Interviewer: What surface of the target does this nanobody cover?

Designer: Mostly beta strands, plus a few loop residues, on a bacterial integron gene cassette protein. All structures and binding outcomes here are computed predictions, not measurements.

Interviewer: The target is: MKLKAIVSVAALTFGLGSVAYAADYFPPERINCKLTQAGKLSCEGFNHQYLIEDVSSANLTRKDEIFYFVSGAAFFTPNMSESTVYFTYKNADLKIVKIKSAATTIRPDFTTGSWQRIQDDLFICNAGYMHCPITNLPGTHG

The starting nanobody, numbered sequentially rather than by an antibody scheme, is: QVQLVESGGGLVQAGGSLRLSCAASGSIFSYILVGWYRQAPGKQRELVAAIIDDSILYYADSVKGRFTLSRDNAKNTVYLQMNSLKPEDTAVYYCNVRDERQYWGQGTQVTVSS

This is the structural model for those sequences.
């Protein structure tokens, strides 16, 4: 079993009294996707505890295809307690796949990311994958 | 630079329908957001409906199930079909496209009488 590489930021306690660990997860620059025999989208290149496949807007084959990061969008419930984060990817033929947050507690990291507020319940991120982190990850203290 | 022209606004009785159109002077499909805002007198402008990343549909809660966003790529046009209109839908409706910069139409008035 291969462990996915998880970037963990452990704040060292050099001169700080109480430090809470804030774990960020950055969407990958590229992913590989195909359709399974059941016709479901299957992708590799990210931690499935944090992100899961959503939908494809184009016909894919059962052969792996490489998709590159385009942007993120985050939607919040009216009370701001839950969110869904989507990341959009495209291949060279402009086929679209999306991946999304695996849990509703996952949200944009507004302190480290370049998420732009469109409306109270809608944010976008189009400054590149390394500017679109998510946080409050399952199994971590966010 | 893109120019946006709205049409289809007007006066309609409650329960009626209107279809707004936004014709663009060029391709709008590369923008991260293409959609409709509205602003009622004395209120803040609010996003009503949008296509995000050419694939994700957004609707404000107040219009879900009544409004439908659609587009015609060949005509560089986006539409807002508004059904079951209510007096609270009365506003100026603006077409908007956005990436790092935003472009706005001049607006079209929608008035829903009781």
């Amino acid at each position: 079993m291969k462990l996915k590489a998880i970037v963990s930021v452990a704040a060292l306690t050099f001169g700080l009294g109480s430090v809470a660990y804030a774990a960020d997860y950055f969407p990958p620059e590229r992913i590989n996707c195909k359709l399974t025999q059941a016709g479901k989208l299957s992708c590799e290149g990210f931690n499935h505890q944090y992100l899961i496949e959503d939908v494809s807007s184009a016909n894919l084959t059962r052969k792996d295809e490489i998709f590159y990061f385009v942007s993120g969008a985050a939607f919040f419930t009216p009370n701001m307690s839950e969110s869904t984060v989507y990341f959009t990817y495209k291949n060279a033929d402009l086929k679209i796949v999306k991946i999304k947050s695996a849990a509703t507690t996952i949200r944009p990291d507004f302190t480290t990311g370049s998420w732009q507020r469109i409306q109270d319940d809608l944010f976008i991120c189009n400054a590149g994958y390394m500017h679109c982190p998510i946080t409050n990850l399952p199994g971590t203290h966010g | 630079q893109v120019q946006l022209v709205e049409s289809g606004g007007g006066l309609v009785q409650a329960g009626g329908s209107l279809r707004l159109s936004c014709a663009a002077s060029g391709s709008i499909f590369s923008y991260i957001l293409v959609g409709w805002y509205r602003q009622a007198p004395g209120k803040q402008r609010e996003l009503v409906a949008a296509i995000i990343d050419d694939s994700i549909l957004y609707y404000a809660d107040s219009v879900k199930g009544r409004f439908t966003l659609s587009r015609d790529n060949a005509k560089n046009t986006v539409y807002l079909q508004m059904n079951s209109l209510k007096p609270e839908d009365t506003a100026v409706y603006y077409c908007n496209v956005r990436d790092e910069r935003q472009y706005w139409g001049q607006g079209t008035q929608v008035t829903v009488s009781s």

What does I32E/D53T do?

Designer: It is predicted to improve binding and becomes the incumbent, the design to build on and beat. In CDR1, Ile32 lies against target Ser71 and Ile124; Glu32 keeps Ile124 and hydrogen-bonds to target Asn126, as isoleucine's side chain cannot. In CDR2, Thr53 stays against target Thr88 but loses the aspartate's hydrogen bonds, while binder Arg98 eases off target Ile118. Either substitution could be responsible.

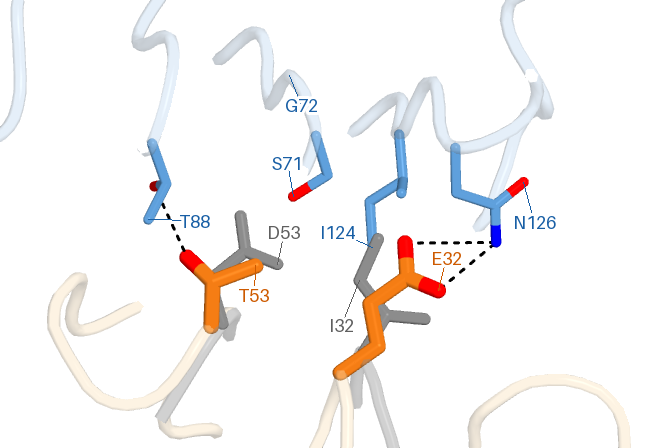
I32E/D53T, old side chains gray and new ones orange, with target Ser71, Thr88, Ile124 and Asn126 in blue. These views use one predicted model apiece and draw its polar contacts as dashes; a bond that most other predictions lack is treated as absent in the text.

Interviewer: And L57I/Y58H, in CDR2?

Designer: Predicted affinity decreases sharply. Binder Leu57 only grazes target Phe75, but Tyr58 rests against target Phe75, Asp121 and Leu122, hydrogen-bonding to the aspartate. Histidine may cover that patch poorly, though the variant has no reliable placement to inspect.

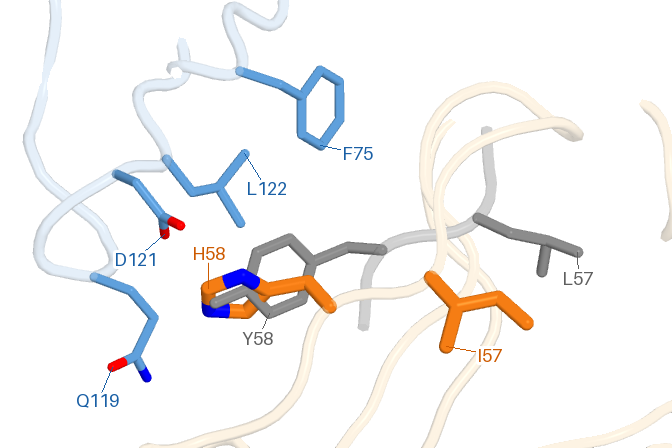
L57I/Y58H with target Phe75, Gln119, Asp121 and Leu122.

Interviewer: What about I56R/Y58N?

Designer: It comes out far behind in the prediction, without a dependable binding mode. Binder Ile56 touches target Phe75, Tyr86 and Lys98. Arginine would bring positive charge near that lysine, and asparagine removes the binder's aromatic ring; both plausibly hurt.

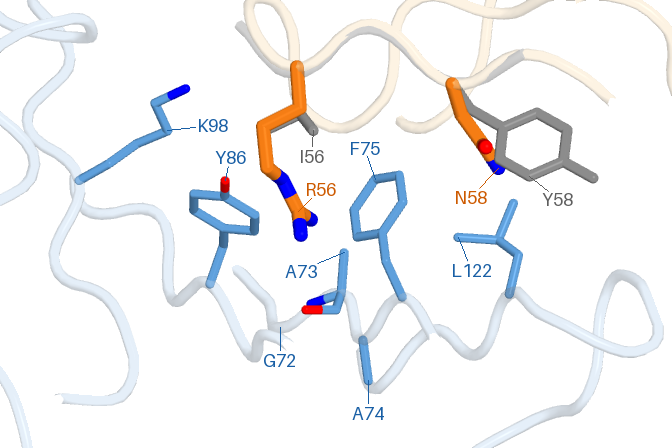
I56R/Y58N laid onto the incumbent's pose, with target Phe75, Tyr86, Lys98 and Leu122.

Interviewer: How does E32I/S55I fare?

Designer: It is predicted to bind far worse. Restoring Ile32 removes the hydrogen bond to target Asn126. In CDR2, Ser55 contacts target Ile96 and Lys98, with a backbone hydrogen bond to the latter, whereas Ile55 merely brushes target Ser57. Binder Thr53 and Tyr58 also lose contacts, suggesting wider loosening.

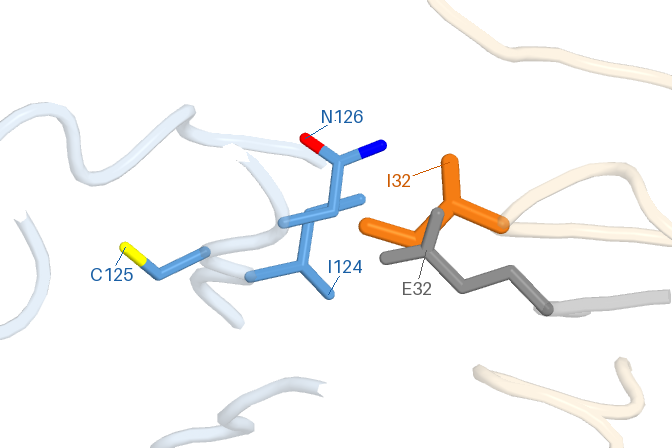
E32I with target Ile124, Cys125 and Asn126.

Interviewer: And L33E/D54N?

Designer: The pair is predicted to be very damaging, and its placement is uncertain. CDR1's Leu33 skims target Ile118 and Ile124, probably poor company for a charge. CDR2's Asp54, against target Ile96, loses its charge at the same time, so blame cannot be assigned.

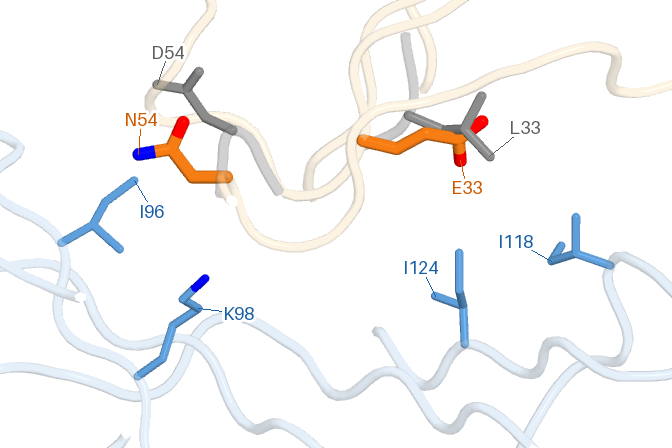
L33E/D54N with target Ile96, Lys98, Ile118 and Ile124.

Interviewer: What happens with S55E/L57N?

Designer: It is predicted to impair binding greatly. Glu55 touches target Lys98 without forming a salt bridge, and loses serine's backbone hydrogen bond and its contact with target Ile96. Asn57 finds no lasting partner. A small residue may fit position 55 best.

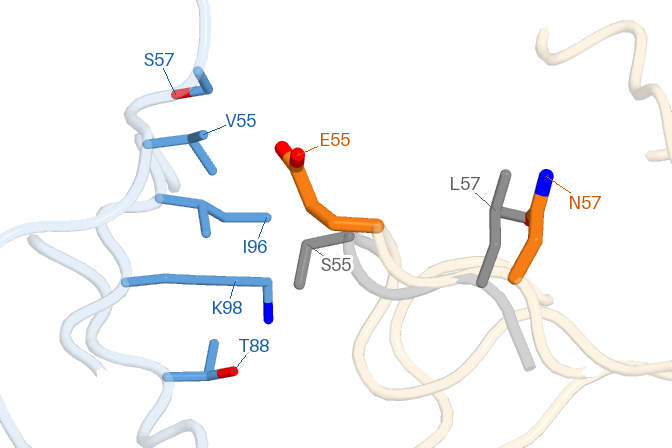
S55E/L57N with target Ser57, Thr88, Ile96 and Lys98.

Interviewer: And L33Y/L57F?

Designer: It falls far behind in the prediction. Tyr33 sits more fully against target Ile118 and Ile124 than leucine does, but Phe57 loses the light touch on target Phe75. Despite some new packing elsewhere, hydrogen bonds from binder Glu32 to target Asn126 and from framework Leu47 to target Gln119 disappear, perhaps outweighing the gains.

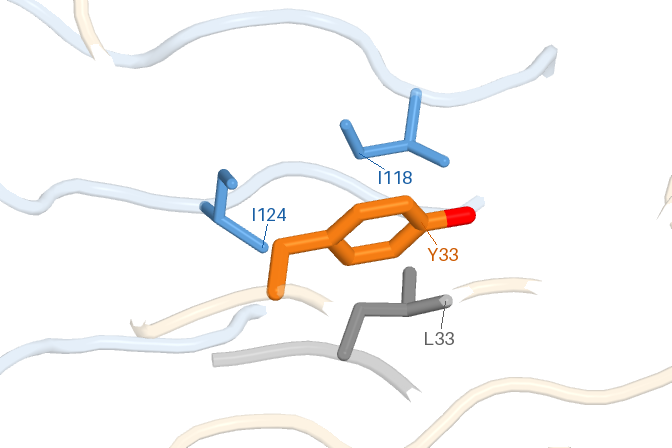
L33Y with target Ile118 and Ile124.

Interviewer: What does Y58F/R98H do?

Designer: Predicted affinity decreases steeply, and no trustworthy complex emerges. Phe58 lacks tyrosine's hydroxyl, the likely partner of target Asp121. In CDR3, Arg98 only grazes target Ile118, but its replacement may matter too.

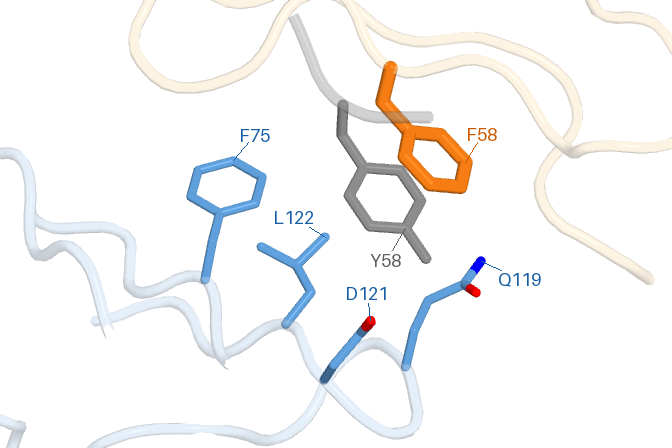
Y58F with target Phe75, Gln119, Asp121 and Leu122.

Interviewer: And I52D/Y58R?

Designer: That variant is predicted to bind worse. CDR2's Ile52 nestles against target Phe75, Leu122 and Ile124, sharing the first two with binder Tyr58. Neither replacement holds a steady contact, and the nanobody sits differently. Charges probably suit this greasy patch poorly.

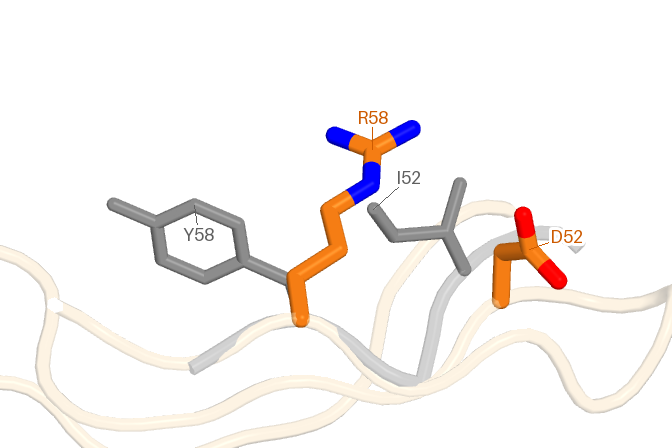
I52D/Y58R with the incumbent laid onto the new pose and no target residue near enough to draw.

Interviewer: How about I52L/T53S?

Designer: It is predicted to impair binding severely. Leucine moves a branch in the side chain facing that same patch, and serine removes a methyl from the residue against target Thr88. Without a credible placement, the contacts don't explain so large a loss.

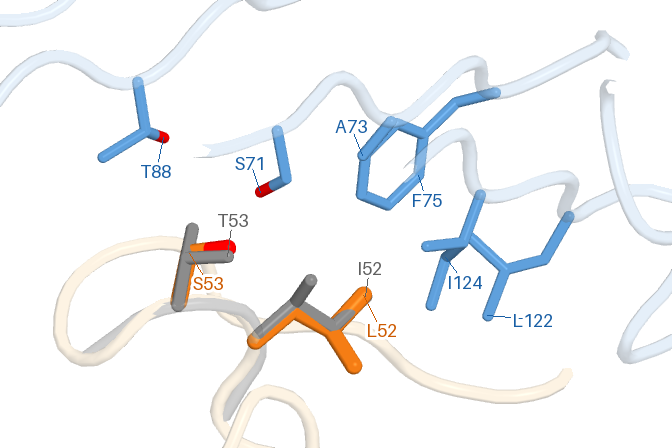
I52L/T53S laid onto the incumbent's pose, with target Phe75, Thr88, Leu122 and Ile124.

Interviewer: And L57M/R98T?

Designer: It is predicted to be highly damaging, leaving the binding mode unresolved. Binder Leu57 and Arg98 hardly reach target Phe75 and Ile118, respectively, so their contacts offer little explanation.

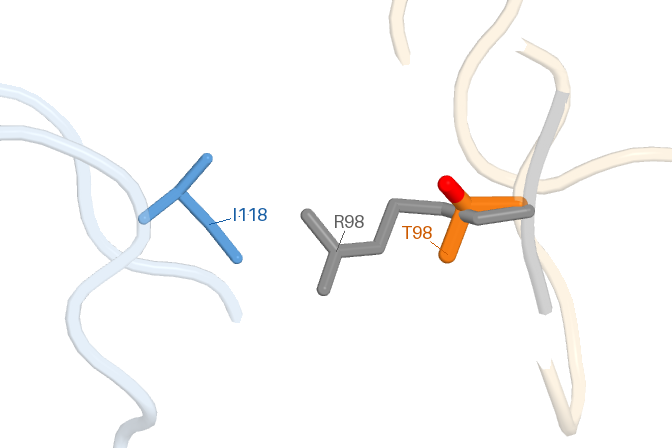
R98T laid onto the incumbent's pose, with target Ile118.

Interviewer: What about E32T/I52H?

Designer: It comes out far behind in the prediction, with no convincing placement. Thr32 may be too short to keep glutamate's hydrogen bond to target Asn126, and His52 would put a polar ring where isoleucine meets target Phe75, Leu122 and Ile124.

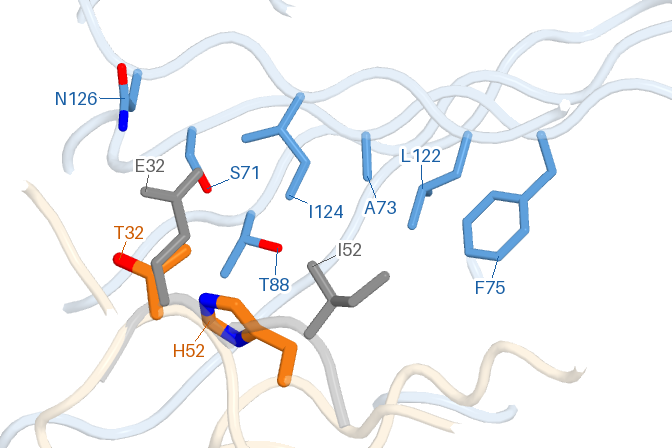
E32T/I52H laid onto the incumbent's pose, with target Phe75, Leu122, Ile124 and Asn126.

Interviewer: And L33Y/I52L?

Designer: Predicted affinity increases, making this the incumbent. Tyr33 turns leucine's glancing contact with target Ile118 and Ile124 into packing. Leu52 keeps target Ile124 but trades Phe75 and Leu122 for Ser71. The nanobody shifts: its Asp54 forms a salt bridge and its Ser55 a hydrogen bond with target Lys98, and its Tyr58 settles against target Gln119. Binder Glu32 lets go of target Ile124 and Asn126.

Each substitution appears earlier in a losing pair, so the benefit may depend on their combination, or their earlier partners may cause those losses.

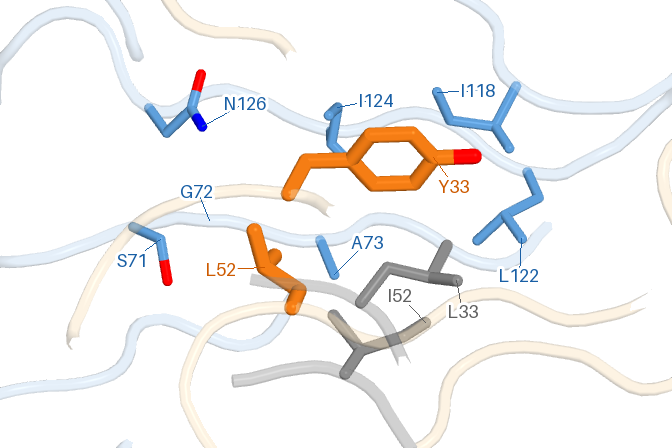
L33Y/I52L with target Ser71, Ile118, Leu122 and Ile124.

Interviewer: What does L52M/D54L do?

Designer: It is predicted to bind much worse. Met52 keeps target Ile124 and swaps Ser71 for Ala73. Leu54 still touches target Ile96 but cannot form the salt bridge to Lys98, a plausible cost that this pair doesn't isolate.

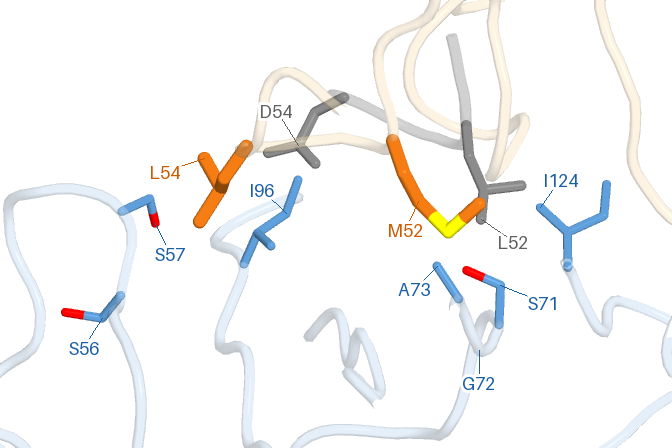
L52M/D54L with target Ser71, Ala73, Ile96 and Ile124.

Interviewer: And L57F/R98K?

Designer: Predicted affinity decreases greatly, and the variant cannot be placed reliably. In the incumbent, Leu57 rests on target Leu122, while Arg98 lies along target Gln116 and Ile118 and makes backbone-mediated hydrogen bonds with target Arg117 and Asn126. Lysine keeps the charge but may not sustain that network, and phenylalanine may be too bulky.

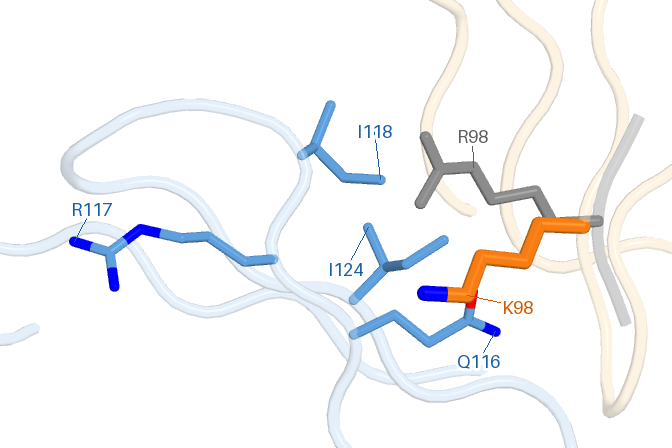
R98K laid onto the incumbent's pose, with target Gln116, Arg117, Ile118 and Ile124.

Interviewer: Which design is best overall?

Designer: The one carrying I32E/L33Y/I52L/D53T. It is predicted to bind far better than the start, with moderate confidence in its interface.

Its sequence is: QVQLVESGGGLVQAGGSLRLSCAASGSIFSYEYVGWYRQAPGKQRELVAAILTDSILYYADSVKGRFTLSRDNAKNTVYLQMNSLKPEDTAVYYCNVRDERQYWGQGTQVTVSS

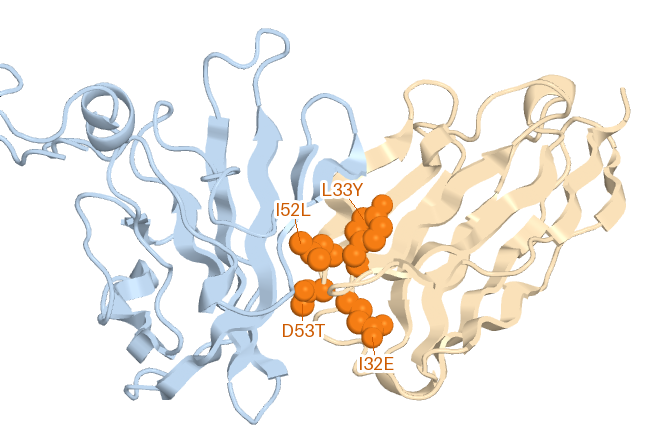
The final complex, target pale blue and binder pale orange, with side chains that differ from the start as orange spheres.

Interviewer: What does this target want from a binder?

Designer: The predictions favor hydrophobic cover for target Ile118, Ile124 and Leu122, supplied by the binder's aromatic Tyr33 and aliphatic Leu52 and Leu57. Around that, they favor polar partners: binder Thr53 for target Ser71, acidic Asp54 and small Ser55 for target Lys98, Tyr58 for target Gln119, and Arg98 along the target strand from Gln116 to Ile118.

They disfavor variants that put charge at binder positions 33 or 52, enlarge Ser55, neutralize Asp54, or replace Leu57, Tyr58 or Arg98, even conservatively. Because every substitution comes paired with another, these preferences for single positions remain inferences.